A proline in a loop of the target, a cupin domain-containing protein from Corynebacterium, lay against both the first helix and the first strand of a 64-residue minibinder. None of the binders described here was made or assayed; their structures and binding effects alike were computed.

Target sequence: MPFTPHAPFVLNINDEAPAAKEGDFPAAQRLATADGATIVAFRFAPGQRLDSHHAPHPISVQVIEGEVEFAVARKASDPSEVDDNEFTATTLTPGMVQYVPAFVVHHVTSKDGAIMQLTLHTGDHEGYQGHSGKPEKLPFEK

Starting binder sequence: MTAYEALLSYLKDLAEKRGNQDAKEMAEKIEKDGLEVLMIYRKGDILVFVSADNMEKYEVDESQ

Modelled complex:
Amino acid sequence: MPFTPHAPFVLNINDEAPAAKEGDFPAAQRLATADGATIVAFRFAPGQRLDSHHAPHPISVQVIEGEVEFAVARKASDPSEVDDNEFTATTLTPGMVQYVPAFVVHHVTSKDGAIMQLTLHTGDHEGYQGHSGKPEKLPFEK
Amino acid sequence: MTAYEALLSYLKDLAEKRGNQDAKEMAEKIEKDGLEVLMIYRKGDILVFVSADNMEKYEVDESQ
């Protein structure tokens, strides 16, 4: 089979971010699915939030406009442990990058509104870090 | 294995070893339909998946 590499592209997140929506939660739009990366843009109206959760891929988060309060759990946890209140919070502003490993719980709030880019790192990574052998417990296994 | 592969393995074990139909359907959406999962969290025995597409929600009842 011939190999065809992905074509390069440019996104202007300010132009592509979805319009704000009503309610407690931001609007979100998948902007691209590329090799090893999915790019999502969020628009937070003032006071909107994402409640505690984790993702099955590592993520990188950048604020394009405004700011968010981004809280990250100090260790990986499964969904049954979502009430763990041991978070390190950072006010993210343009120019900063927040990295979160897969299955690490986080929550996000924007007091005054924001545009936030999230990149899901969907590339194939050998082993969950620290897993040269099978881990004692995966964050989502009982 | 990757974190993604660990998630799929977990869902498939629920489907095969416990007969969990929700987990079977979720694994098929991820693996066969190419659904990209953005967020995972729990509400009691319900495992909630949120897709990268319009924040659509899917539920797996782990108590089945």
């Amino acid at each position: 089979m011939p190999f065809t590499p992905h074509a390069p592209f440019v996104l202007n997140i300010n132009d592509e971010a979805p319009a704000a929506k009503e309610g407690d939660f931001p609007a979100a739009q998948r902007l691209a699915t590329a090799d090893g990366a999915t790019i999502v843009a969020f628009r937070f109206a003032p006071g909107q939030r994402l409640d505690s959760h984790h993702a099955p891929h590592p993520i990188s988060v950048q604020v394009i406009e405004g700011e968010v309060e981004f809280a990250v759990a100090r260790k990986a946890s499964d969904p049954s442990e979502v009430d763990d209140n041991e978070f390190t919070a950072t006010t993210l502003t343009p120019g900063m990058v927040q990295y979160v490993p897969a299955f690490v719980v986080h929550h996000v709030t924007s007091k005054d509104g924001a545009i936030m880019q999230l990149t899901l790192h969907t590339g194939d990574h050998e082993g969950y870090q620290g897993h040269s052998g099978k881990p004692e417990k995966l964050p989502f296994e009982k | 294995m990757t974190a993604y592969e660990a998630l799929l393995s977990y869902l498939k074990d629920l489907a095969e070893k416990r007969g969990n139909q929700d987990a079977k359907e979720m694994a098929e959406k991820i693996e066969k339909d190419g659904l990209e999962v953005l967020m995972i969290y729990r509400k009691g025995d319900i495992l909630v998946f949120v897709s990268a597409d319009n924040m659509e929600k899917y539920e797996v009842d782990e108590s089945q």

The first variant carried E36→S, in a binder loop where the glutamate had hydrogen-bonded to and rested against target T38. The substitution was expected to leave binding about as it was. Serine only grazed target R30 and T38, which suggested that the hydrogen bond had been worth little on balance.

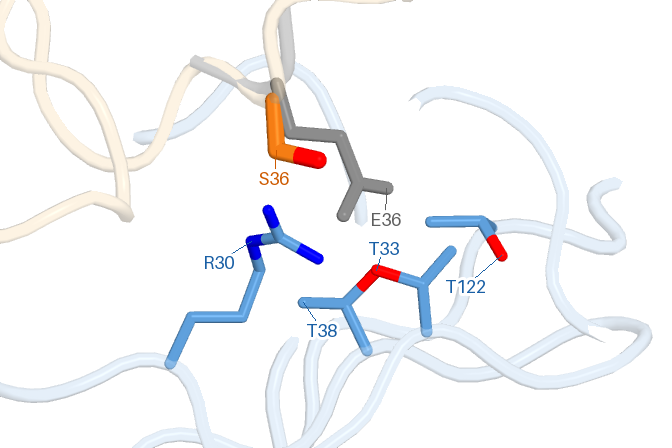
E36→S near target R30, T33, T38 and T122, with the old side chain in gray, the new one in orange and target residues in blue. Throughout, dashed lines are the polar contacts of just the one model drawn; the text follows the consensus of the predictions, so the two can differ.

Y10→F removed the hydroxyl from a tyrosine in the binder's first helix that had leaned on target F140 and E141. Its predicted effect on binding was negligible. Phenylalanine kept no steady hold on the target, so this contact with the target's C-terminal tail probably contributed little.

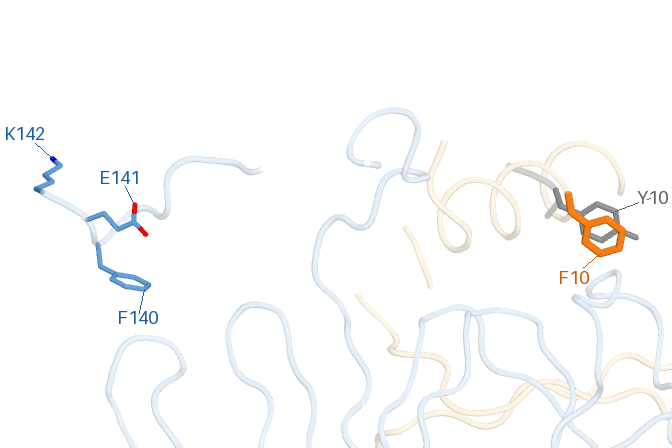
Y10→F with target F140, E141 and K142.

In the same helix, A6→S replaced an alanine that had brushed target L138 and F140. In terms of predicted binding, the variant was on par with the starting design. Serine made no lasting target contact, consistent with a peripheral position, although binder L38 gained packing against target V40.

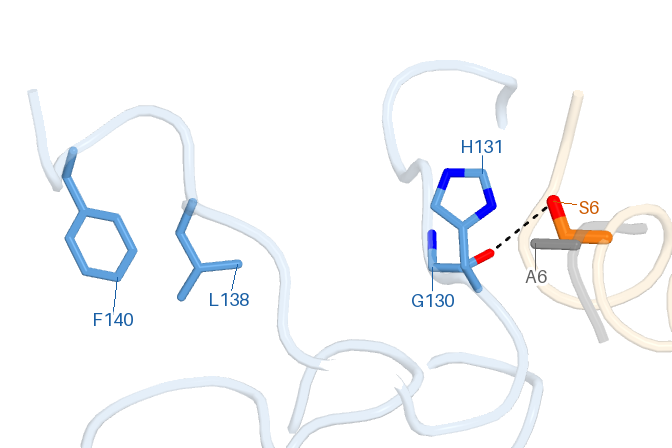
A6→S with target G130, H131, L138 and F140.

I40→F altered the binder's first strand, where isoleucine had shared a backbone hydrogen bond with target H54 and packed against H54 and P56. For modelled binding, the substitution was largely inconsequential. Phenylalanine preserved those interactions and also reached target A55, F103 and F140, while binder T2 lost target D124. The wider footprint brought no evident advantage.

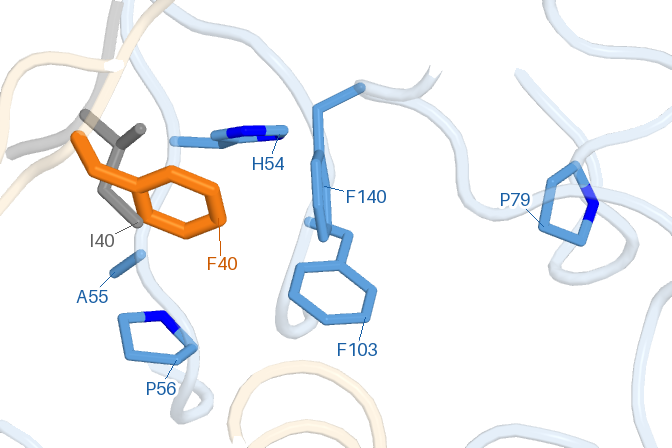
I40→F with target H54, A55, P56, P79, F103 and F140.

I40→Y placed tyrosine at the same isoleucine's site against target H54 and P56. After this substitution, the predicted affinity was lower. The backbone hydrogen bond survived, the ring met target H54, A55, P56 and F103, and binder A3 gained target P56. Because phenylalanine had been tolerated, the likely liability was the hydroxyl, which is costly to bury without a partner; tyrosine also lacked phenylalanine's contact with target F140.

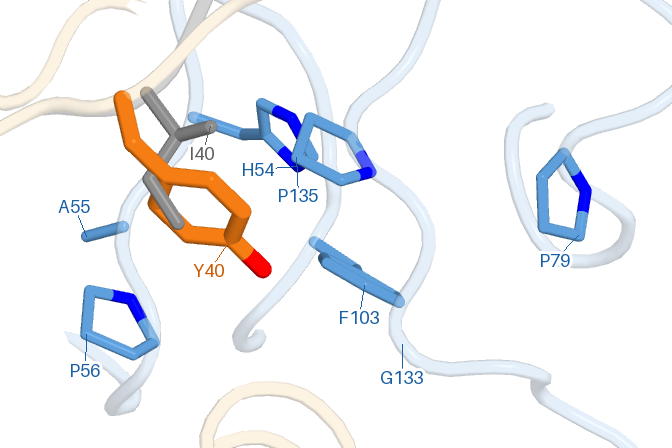
I40→Y with target H54, A55, P56, P79, F103, G133 and P135.

M1→H changed the binder's N-terminal residue, which had only skimmed target G127. The computed affinity stayed essentially flat. Histidine made a similarly faint contact with target E126, as might be expected of a loosely held chain end.

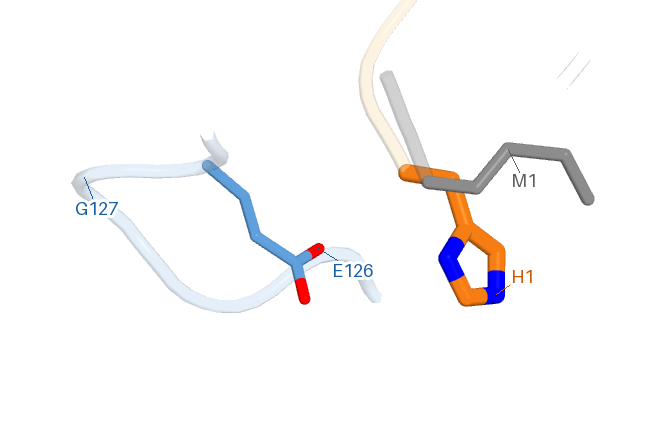
M1→H with target E126 and G127.

L47→I exchanged a leucine in the binder's second strand that had no stable contact with the target. The substitution was expected to make little difference to binding. Isoleucine likewise stayed unengaged, and the conservative swap presumably disturbed little.

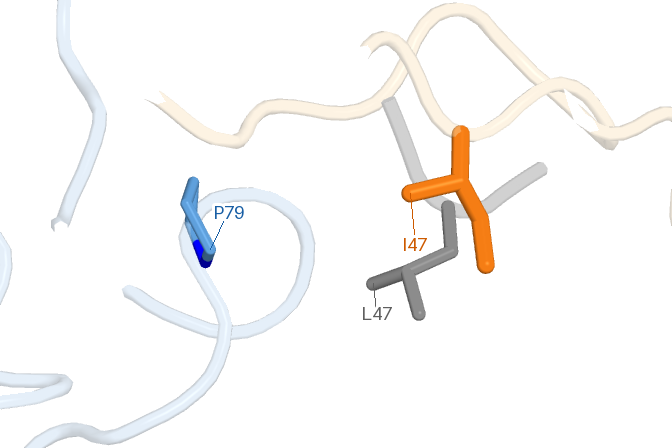
L47→I with target P79.

A3→F put an aromatic ring in the binder's first helix, where alanine had nestled against target F103 and Y128. The predicted effect on binding was unfavorable. Phenylalanine touched target A102, F103, G127, Y128, L138 and P139, and binder I40 gained target F103. However, target P56 lost both its backbone hydrogen bond with binder Y4 and its packing with binder L7. The bulky ring may have shifted the helix away from the proline.

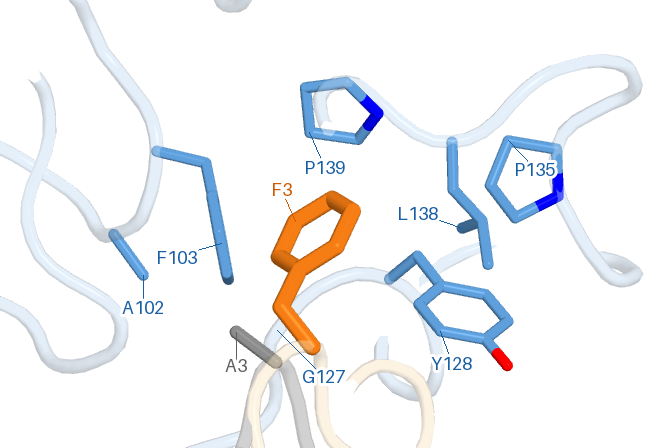
A3→F with target A102, F103, G127, Y128, P135, L138 and P139.

V37→W enlarged a binder loop residue that had sat against target P56. In terms of predicted binding, the variant was inferior to the best design so far, still the starting sequence. Tryptophan found no partner beyond that proline. Binder E36 gained target T122, but binder T2 lost target D124 and binder Y4 lost its backbone bond to target P56. The indole probably displaced its neighbors without adding useful packing.

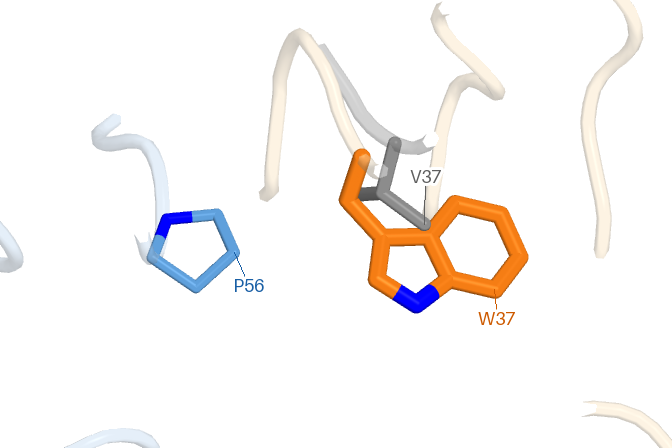
V37→W with target P56.

L38→A shortened a leucine in the binder's first strand that had contacted the hydrophobic target strand residues F42, L118 and L120. For predicted binding, the truncation was of little consequence. Alanine made only glancing contact with target H54, A55, P56 and L120. The contacts did not explain why losing this packing was tolerated.

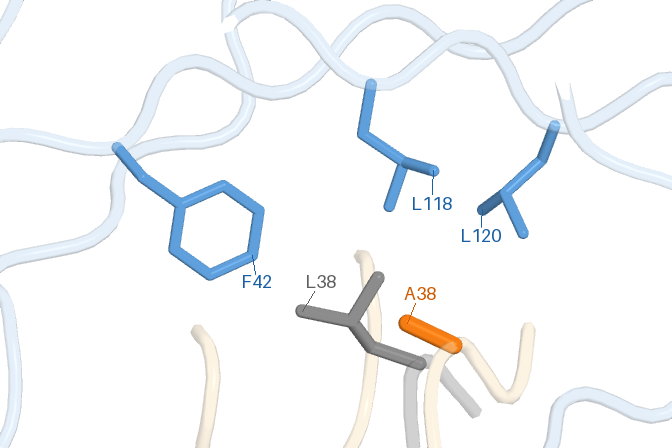
L38→A with target F42, L118 and L120.

V37→L lengthened the binder valine that had rested on target P56. After the substitution, the computed affinity was about the same. Leucine retained the proline contact, and binder L38 picked up target V40. The position apparently had room for a modestly larger aliphatic group, though not for tryptophan.

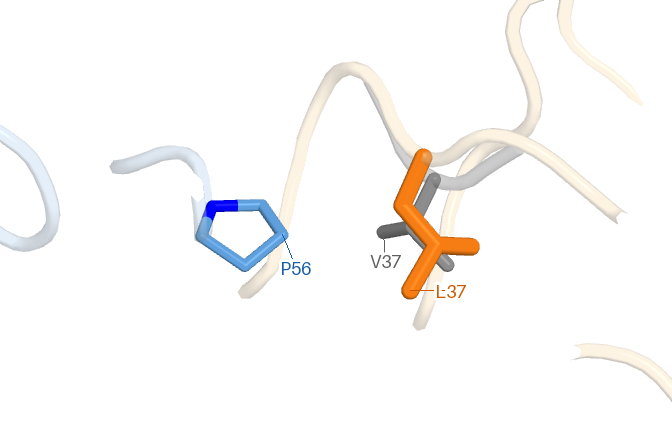
V37→L with target P56.

E36→I replaced the binder glutamate that had hydrogen-bonded to and packed against target T38. The predicted affinity went up, and this variant became the best design so far. Isoleucine only lightly touched target T33, T38, L120 and T122, but the surrounding interface rearranged. Binder L38 traded target F42 for V40, and binder M39 took up target F42. Binder D53 exchanged its salt bridge with target R30 for a backbone hydrogen bond, and binder Y4 lost its backbone bond to target P56.

Since serine at this position had been neutral, removal of the charge was unlikely to be the whole explanation. A branched, nonpolar side chain may have let the loop settle differently against the target's strands. E36→I was carried forward.

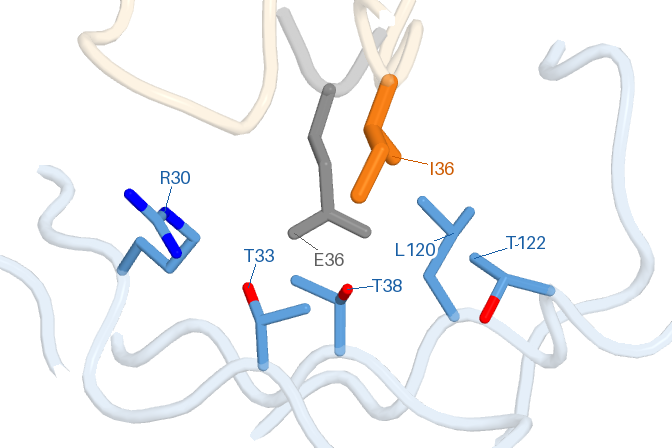
E36→I with target R30, T33, T38, L120 and T122.

On that background, A6→M extended a binder alanine that now lay at the fringe of target P79 and F103. The substitution was expected to leave binding roughly unchanged, and it was not retained. Methionine packed against both residues, but the added contact may have been offset by the cost of ordering a flexible side chain.

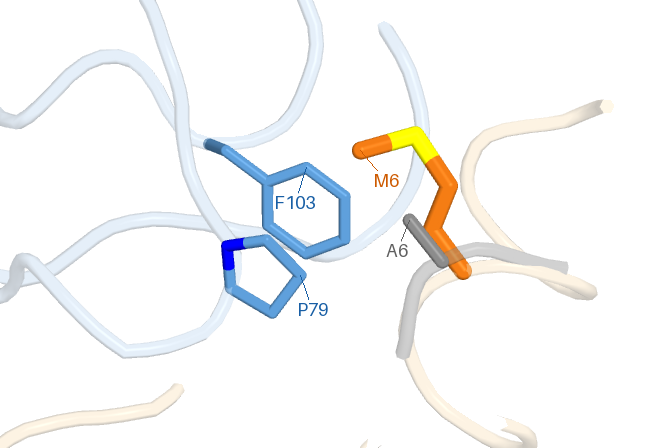
A6→M with target P79 and F103.

Y4→L replaced a tyrosine in the binder's first helix that, in the best design so far, had packed against target P56 and H57. The predicted effect on binding was favorable, and E36→I + Y4→L became the best design so far. Leucine kept only the contact with target H57, so added contacts did not account for the gain. Its smaller size and stronger preference for helices may have helped the helix sit more comfortably.

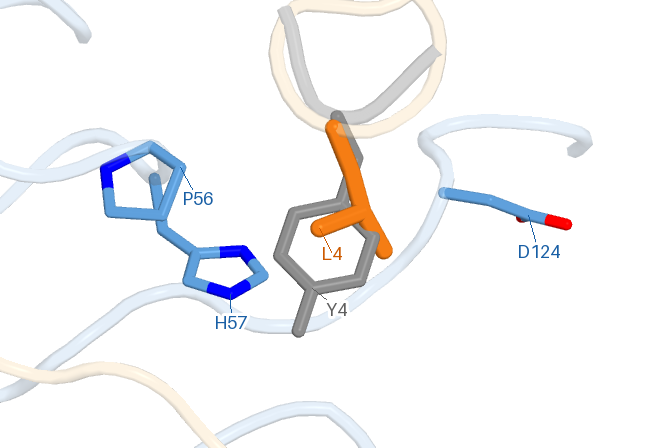
Y4→L with target P56, H57 and D124.

With both substitutions in place, R42→T shortened an arginine in the binder's first strand that had hydrogen-bonded to the backbone of target S80. In terms of modelled binding, the variant was comparable to the best design so far and was set aside. Threonine lost that bond and only grazed target F140, while binder A3 regained target Y128. The arginine's bond appeared dispensable.

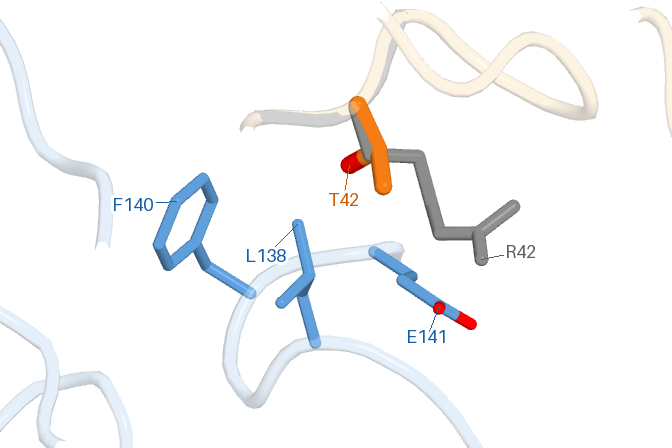
R42→T with target L138, F140 and E141, the old binder laid onto the new pose.

R42→Q exchanged the same arginine, the partner of the target S80 backbone, for a neutral amide. For predicted binding, the substitution mattered little and was not kept. Glutamine merely brushed target F140 and E141, supporting the inference that this position needed neither the charge nor the hydrogen bond.

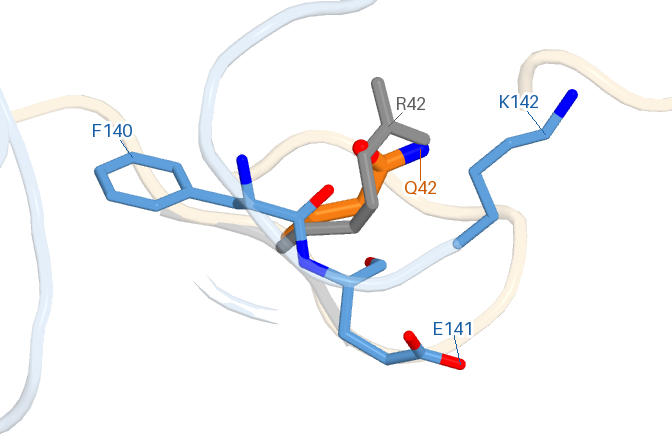
R42→Q with target F140, E141 and K142, the old binder superimposed on the new pose.

The best design overall was E36→I + Y4→L. It was predicted to bind far better than the starting design, and its interface was modelled with confidence.

Final binder sequence: MTALEALLSYLKDLAEKRGNQDAKEMAEKIEKDGLIVLMIYRKGDILVFVSADNMEKYEVDESQ

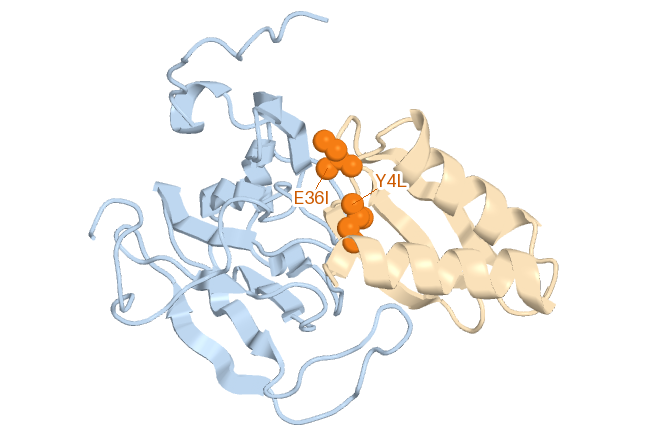
The final complex, with the target in pale blue, the binder in pale orange and the side chains introduced by E36→I + Y4→L as orange spheres.

Taken together, the predictions favored a largely nonpolar interface organized around a backbone hydrogen bond between binder I40 and target H54. Aliphatic binder residues L7, V37 and I40 gathered around target P56, while binder A3, L4 and Y41 met target F103, H57 and H53, respectively. Binder L38 and M39 covered target V40, F42, L50 and L118, although alanine was tolerated in place of L38. Binder M55 lay along target A28, Q29, R30 and V40, and binder D53 made a backbone hydrogen bond to target R30. The roles of binder L7, M39, Y41, D53 and M55 were inferred from the structures alone.

Among the binder positions varied, the predictions preferred isoleucine to glutamate or serine at 36, and leucine to tyrosine at 4. They favored keeping a small residue at 3, a moderate aliphatic one at 37 and a wholly nonpolar one at 40, and were indifferent to the substitutions tried at 1, 6, 10, 42 and 47. The choices to avoid were phenylalanine at 3, tryptophan at 37 and tyrosine at 40, each of which weakened predicted binding despite offering the target a larger side chain.